# Side-chain replacements in a minibinder against a Streptomyces protein

The target is the erythromycin biosynthesis protein CIII-like C-terminal domain-containing protein from Streptomyces.

Target sequence: MQNCRAMLPESSVLVTLGGHGTFVRGLAFGAPMLVIPFEQDAFNNACRAADLGAGRHLRLDASVPALREELQRLLTDDSYRLAAKDVAGRLRREYRPEAAARIIAELVP

Starting minibinder sequence: NLPDRFSDLSPAEQRELIKRLRAMMRRLKSFLREEWIKEYPDGPVLVAIPQAQIDAMNLTPEQAEDPAPEVIEGPPPQ

Co-folded model of the target and the binder:
């Protein structure tokens, strides 16, 4: 369960729909996030990730060029990666280490 | 736009939203496999969508003809 984080490349980007559990696990994962919300709570989570500088978001009907642009931005702008790592570190303090490890293991089979 | 909650939608509206979700996942999956990996072989994209959430949204048999969204990754780790 604990080995999923050790297998990730530094330049990973995480895509999620922004549901609460998936969102929290995504933040603990420590990679930049692209959130594609389907309901208001997921959009609010997308806005939180953007406010933290750790993510961006797209509408459900986004085009392939929009997907490419946002994923490129998240992958190549170091500010997102650094912010995502900082958020993951802070989240670990608020959630116990075993909870964070379980969250990461559920994201990667 | 977005509903306050998926469960607040009528069954017809839920079916339409599920169709849009599946279409987005197909576009994302195709793009990642056919274009993204070629351009960024060292920058995988992980799709963290819990299967239980997808299954709960896909309750009708006629929607089973579309493939379920998959976790989509770039190249395997080293």

All structures and binding outcomes described here come from computation, not measurement.

## Leu2→Phe

Binder Leu2, in the N-terminal loop, rests against target Pro37, Phe38, Glu39 and Phe43. How does a phenylalanine mutant compare with the incumbent, the best design so far?

It probably underperforms the incumbent, here the starting design. The ring reaches the same partners, but binder Asp42 and Pro44 lose hydrogen bonds to the target while Ile49 gains one. The extra bulk may disturb how the rest of the binder sits.

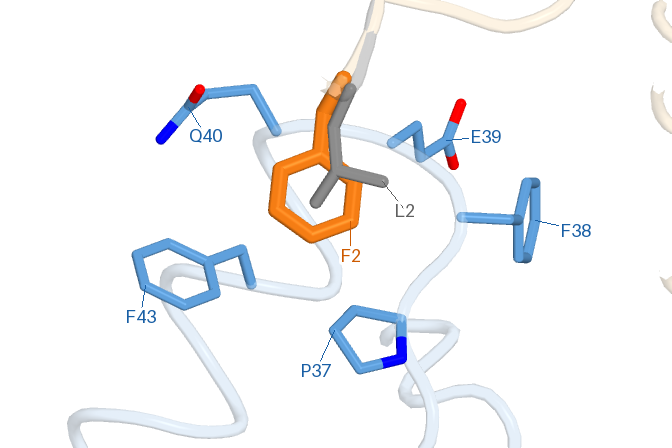
Leu2→Phe, with the old side chain gray, the new one orange, and target Pro37, Phe38, Glu39, Gln40 and Phe43 blue. Dashes in these pictures mark polar contacts in a single prediction; the text follows the consensus of the predictions, so the two can differ.

## Phe31→Pro

Phe31, in the binder's first helix, contacts target Val64, Arg68 and Leu71. Is proline here enhancing, neutral or detrimental for affinity?

Strongly detrimental, by prediction. The mutant cannot be placed reliably on the target. Proline removes the aromatic surface and lacks the backbone NH that a helix needs, so both packing and helix shape probably suffer.

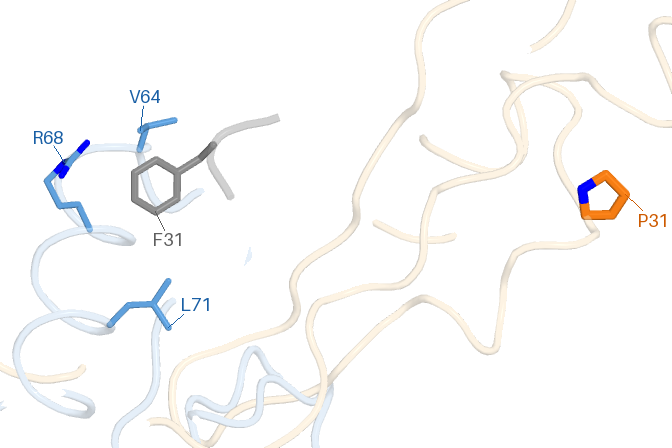
Phe31→Pro, with the mutant laid onto the earlier design's pose beside target Val64, Arg68 and Leu71.

## Phe6→Ile

Binder loop residue Phe6 lies against target Phe38, and its backbone hydrogen-bonds to target Glu39. Does isoleucine raise, lower or preserve binding?

It lowers predicted binding. The hydrogen bond survives, but both this position and binder Leu17 lose contact with target Phe38. A shorter, branched side chain apparently cannot hold this hydrophobic cluster together.

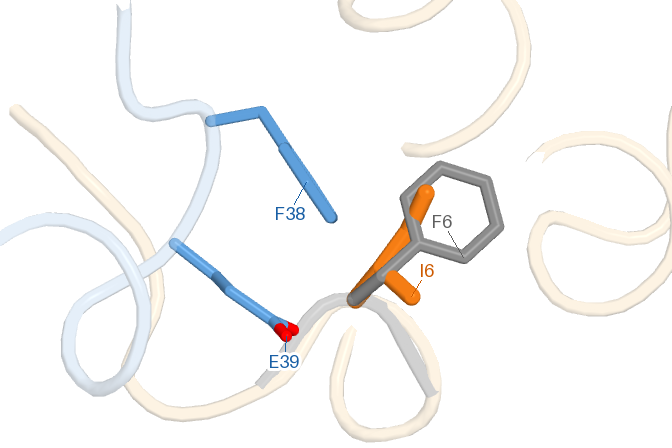
Phe6→Ile beside target Phe38 and Glu39.

## Arg20→Glu

Arg20, in the binder's first helix, leans on target Leu60. How does a mutant with the opposite charge compare with the incumbent?

It probably outperforms the incumbent, and Glu20 is carried forward. Glutamate still touches Leu60, but the pose shifts: binder Phe31 gains target Leu67, Leu32 gains Leu71, and Pro44 gains Thr22. Binder Glu35 loses its salt bridge to target Arg68, and binder Trp36 leaves target Leu71 and Gln72. The benefit may lie in this rearrangement, since the local contact does not explain it.

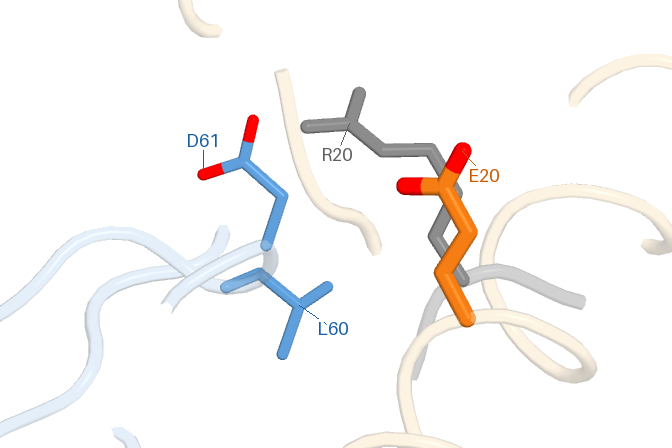
Arg20→Glu near target Leu60 and Asp61.

## Val47→Thr

In the new incumbent, Val47 of the second strand pairs its backbone with target Val13. Is threonine enhancing, neutral or detrimental?

It is predicted to be highly detrimental. Thr47 keeps that pairing, adds another with target Val15 and touches target Leu14, yet the binder moves and loses the packing just gained by its Phe31, Leu32 and Pro44. A hydroxyl in place of a methyl may favor a poorer strand alignment, despite the added hydrogen bonding.

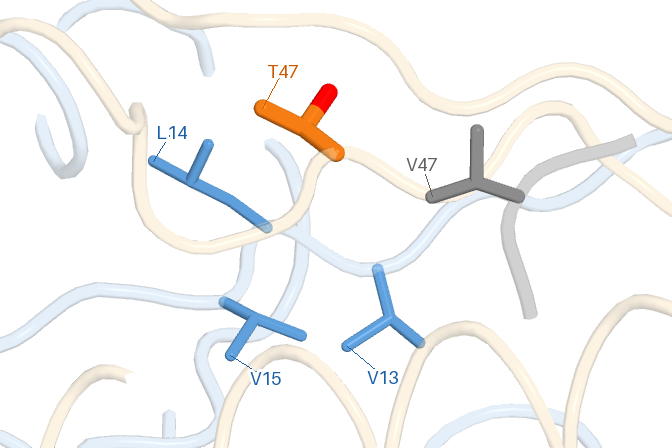
Val47→Thr by target Val13, Leu14 and Val15, with the old binder laid onto the new pose.

## Pro50→Asn

Pro50, at the end of the binder's second strand, only grazes target Pro9 and Glu10. Does asparagine raise, lower or preserve binding?

It sharply lowers computed binding. In a shifted pose, Asn50 merely brushes target Ser11 and Leu75. The strand changes backbone partners, and binder Leu32 leaves target Leu71. Proline's rigid ring probably helps set the strand's alignment.

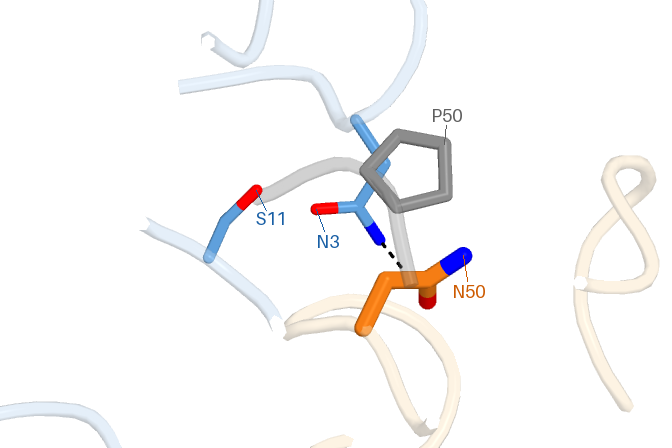
Pro50→Asn near target Asn3 and Ser11, with the old binder superimposed on the new pose.

## Arg27→Trp

From the binder's first helix, Arg27 hydrogen-bonds to the backbone of target Leu60 and Ala62 and touches target Val64. How does tryptophan fare against the incumbent?

It probably falls far short, and no dependable bound arrangement emerges. A rigid indole is unlikely to reproduce the way arginine's long side chain offers hydrogen bonds to the target loop's carbonyls.

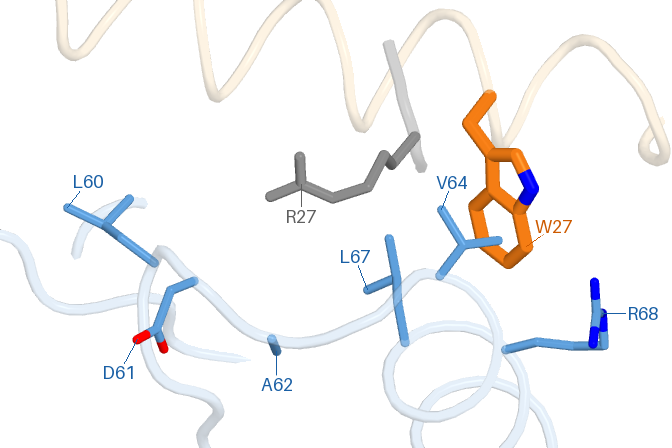
Arg27→Trp with target Leu60, Asp61, Ala62, Val64, Leu67 and Arg68.

## Ile49→Val

Binder strand residue Ile49 contacts target Leu75 and pairs its backbone with target Ser11. Is trimming it to valine enhancing, neutral or detrimental?

Severely detrimental in the model. The binder repositions so that Val49 meets target Val15 and Leu17, while binder Phe31, Leu32 and Pro44 lose packing. Isoleucine's extra carbon may help hold the strand beside Leu75.

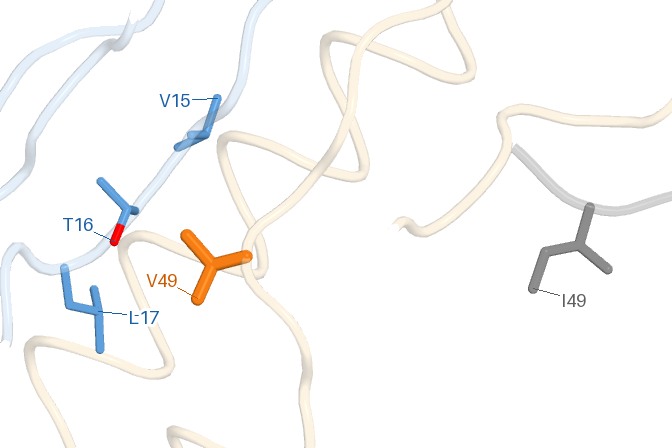
Val49 replacing Ile49 by target Val15, Thr16 and Leu17, with the old binder laid onto the new pose.

## Ile49→Lys

Consider lysine at the same binder position, where isoleucine engages target Ser11 and Leu75. Does it raise, lower or preserve binding?

It is expected to lower binding greatly. Lys49 finds no lasting partner, the pose changes, and binder Val45 loses its backbone pairing with target Val15. Together with the valine mutant, this suggests that the site needs both sufficient size and nonpolar character.

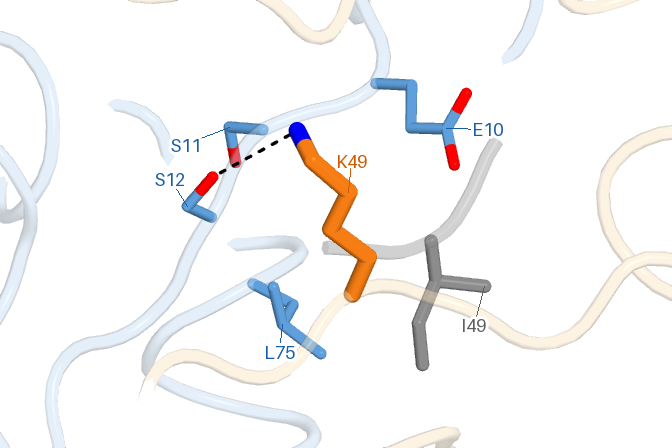
Ile49→Lys with target Glu10, Ser11, Ser12 and Leu75.

## Asp4→Gly

Asp4, in the binder's N-terminal loop, makes only glancing contact with target Glu39, Gln40 and Asp41. How does the glycine mutant compare with the incumbent?

It probably does worse. Gly4 retains just a faint contact with Glu39. Glycine may loosen the loop that presents binder Leu2, Pro3 and Phe6, although the contacts alone offer little explanation.

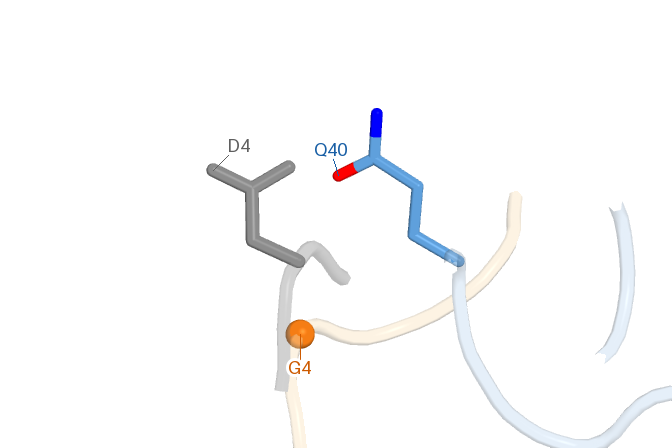
Asp4→Gly beside target Gln40.

## Asp55→Ala

Asp55, in the binder's second helix, scarcely reaches target Gln72. Is alanine enhancing, neutral or detrimental?

Enhancing, by prediction, so Ala55 joins Glu20 in the incumbent. Alanine itself makes no persistent target contact, but binder Gln51 now rests against target Glu10. Alanine favors helices more than aspartate does, so it may steady this segment while removing a charge that has no salt-bridge partner on the target.

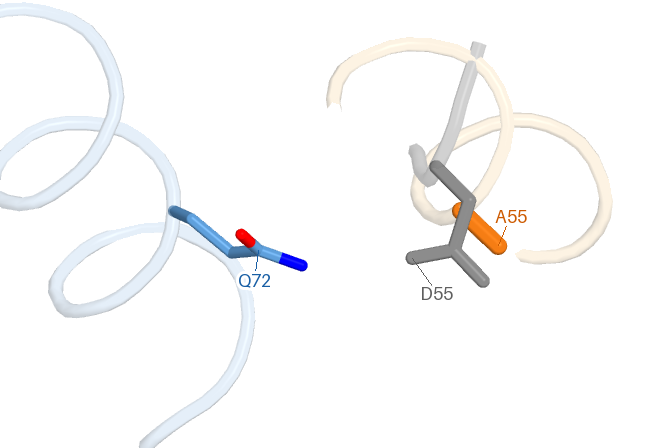
Asp55→Ala near target Gln72.

## Pro50→Asp

In the updated incumbent, binder Pro50 sits against target Glu10. Does aspartate raise, lower or preserve binding?

It lowers modelled binding. The pose changes, with Asp50 hydrogen-bonding to the backbone of target Gly21 and touching target Thr22, while binder Phe31 and Leu32 both leave target Leu71. As with asparagine, losing proline's constraint probably lets the strand slip.

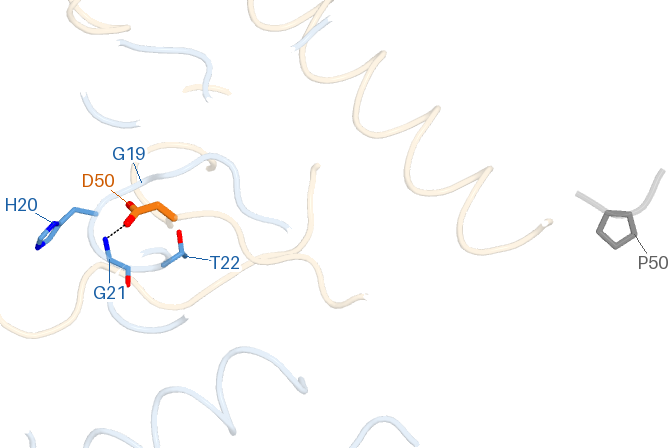
Pro50→Asp by target Gly19, His20, Gly21 and Thr22, with the old binder overlaid on the new pose.

## Gly43→Ala

Gly43, at the start of the binder's second strand, has no stable contact with the target. How does adding a methyl group affect the mutant's standing?

It probably underperforms the incumbent. Ala43 reaches target Leu75, but in a different pose that separates binder Pro44 from target Leu14 and binder Leu32 from target Leu71. Glycine may permit a backbone shape that alanine resists.

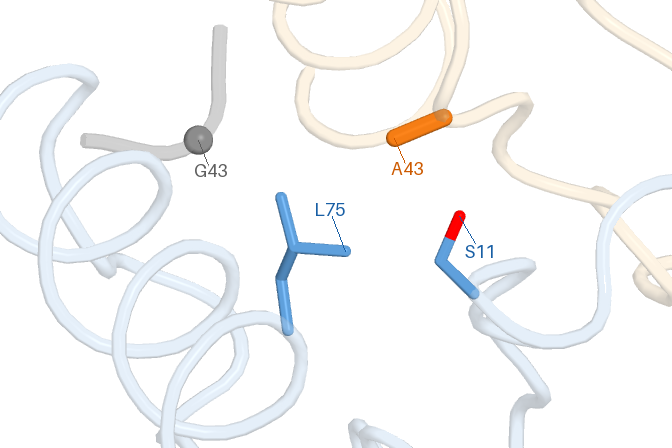
Gly43→Ala near target Ser11 and Leu75, with the old binder laid onto the new pose.

## Glu20→Arg

Binder Glu20 now only skims target Leu60. With Ala55 in place, is restoring arginine enhancing, neutral or detrimental?

Strongly detrimental to predicted affinity. Arg20 touches Leu60 just as lightly, but the pose shifts. Binder Glu35 regains its salt bridge to target Arg68, while binder Phe31 and Leu32 lose target Leu67 and Leu71, respectively. Both directions of this swap favor glutamate, apparently through an indirect effect on the pose.

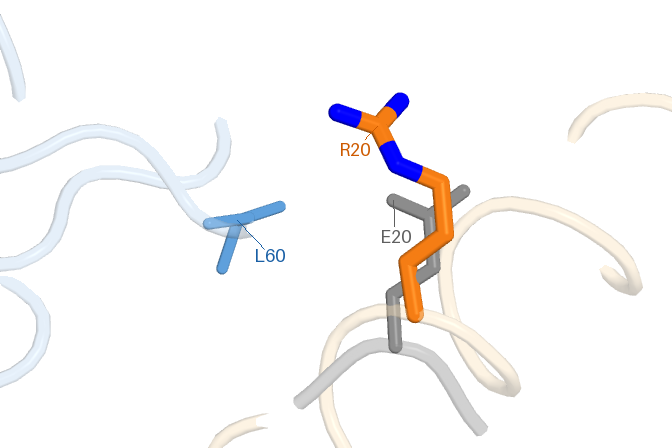
Glu20→Arg beside target Leu60.

## Leu46→Lys

Leu46, in the binder's second strand, nestles against target Leu14 and Phe29. Does lysine raise, lower or preserve binding?

It lowers expected binding by a wide margin. The binder shifts, and Lys46 instead touches target Ser12 and pairs its backbone with target Val13. Burying a charge against the hydrophobic patch is probably too costly.

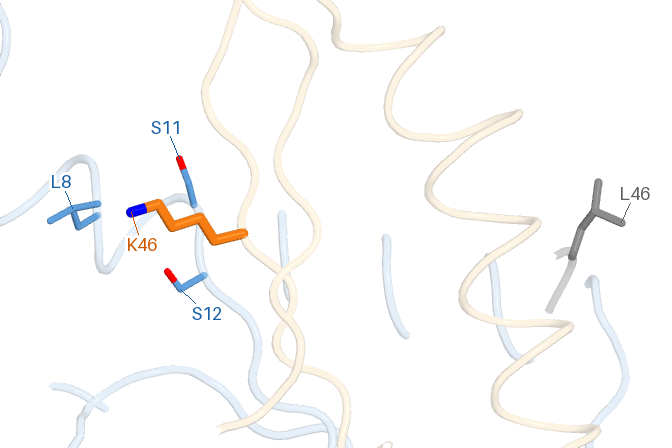
Leu46→Lys by target Leu8, Ser11 and Ser12, with the old binder superimposed on the new pose.

## Asp42→Ala

Binder loop residue Asp42 forms a salt bridge with target Arg25. How does the alanine mutant compare with the incumbent?

It probably performs far worse. The salt bridge disappears, Ala42 makes only marginal contact with target Leu8, and binder Phe31, Leu32 and Pro44 lose packing in the altered pose. The charge pair likely anchors the entrance to the binder's second strand.

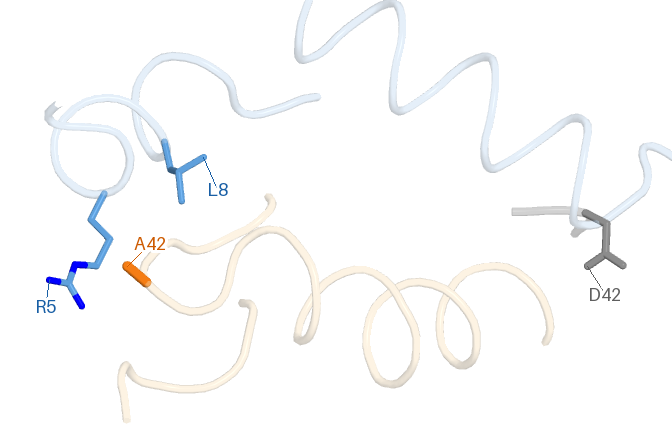
Asp42→Ala near target Arg5 and Leu8, with the old binder overlaid on the new pose.

## Leu46→Ala

Binder Leu46 covers target Leu14 and Phe29 in the incumbent. Is shortening it to alanine enhancing, neutral or detrimental?

Detrimental in the prediction, though less so than lysine. The pose holds, but Ala46 only brushes target Leu8, Val13 and Leu14, and binder Gln51 loses target Pro9 and Glu10. Alanine presumably gives up hydrophobic burial without adding lysine's charge penalty.

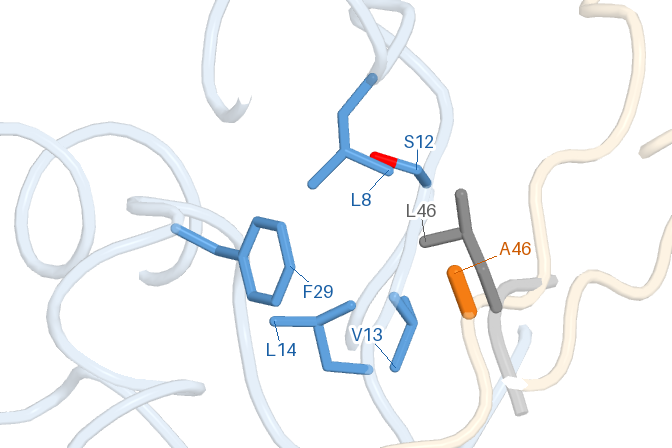
Leu46→Ala with target Leu8, Ser12, Val13, Leu14 and Phe29.

## Phe31→Leu

The ring of binder Phe31 spans Val64, Leu67, Arg68 and Leu71 on a target helix. Does leucine raise, lower or preserve binding?

It lowers predicted binding steeply. Leu31 keeps the other partners but misses Leu71, which binder Leu32 also loses as the pose shifts. Unlike proline, leucine suits a helix, so the ring's size and shape probably matter in their own right.

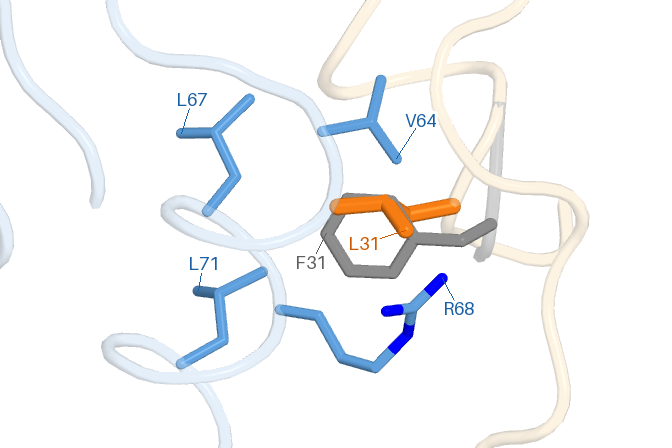
Phe31→Leu against target Val64, Leu67, Arg68 and Leu71.

## Arg20→Glu + Asp55→Ala

The best design overall carries Arg20→Glu + Asp55→Ala. It is predicted to bind far better than the start, and its interface is modelled with confidence.

Final sequence: NLPDRFSDLSPAEQRELIKELRAMMRRLKSFLREEWIKEYPDGPVLVAIPQAQIAAMNLTPEQAEDPAPEVIEGPPPQ

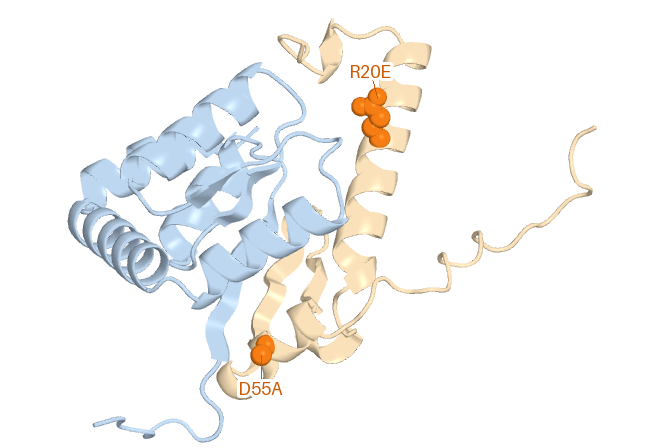
The whole final complex, with the target pale blue, the binder pale orange, and the side chains of binder Glu20 and Ala55 as orange spheres.

## What this target wants from a binder

The predictions favor well-fitted hydrophobic side chains. In the binder's N-terminal loop, these are Leu2 and aromatic Phe6 around target Phe38. Along the first helix, binder Leu21, Met24 and Leu28 form a nonpolar face, Phe31 supplies a large ring reaching target Leu67 and Leu71, and Arg27 donates hydrogen bonds to the target backbone. In the second helix, binder Ile54, Met57 and Asn58 add contacts, though no mutant tests them.

The favored pose pairs the backbones of binder Val45, Val47 and Ile49 with target Val15, Val13 and Ser11. This strand does best with nonpolar Val47, full-sized hydrophobic Leu46 and Ile49, and flanking Gly43 and Pro50, preceded by acidic Asp42 facing target Arg25. At the binder's margins, glutamate is preferred at position 20 and alanine at 55.

The predictions disfavor shrinking the hydrophobic anchors, making them charged or polar, putting aromatic bulk at binder positions 2 or 27, and introducing proline at 31 or glycine at 4. Several weaker mutants gain contacts while sliding out of the favored pose, so each replacement is best judged by its effect on the whole modelled interface.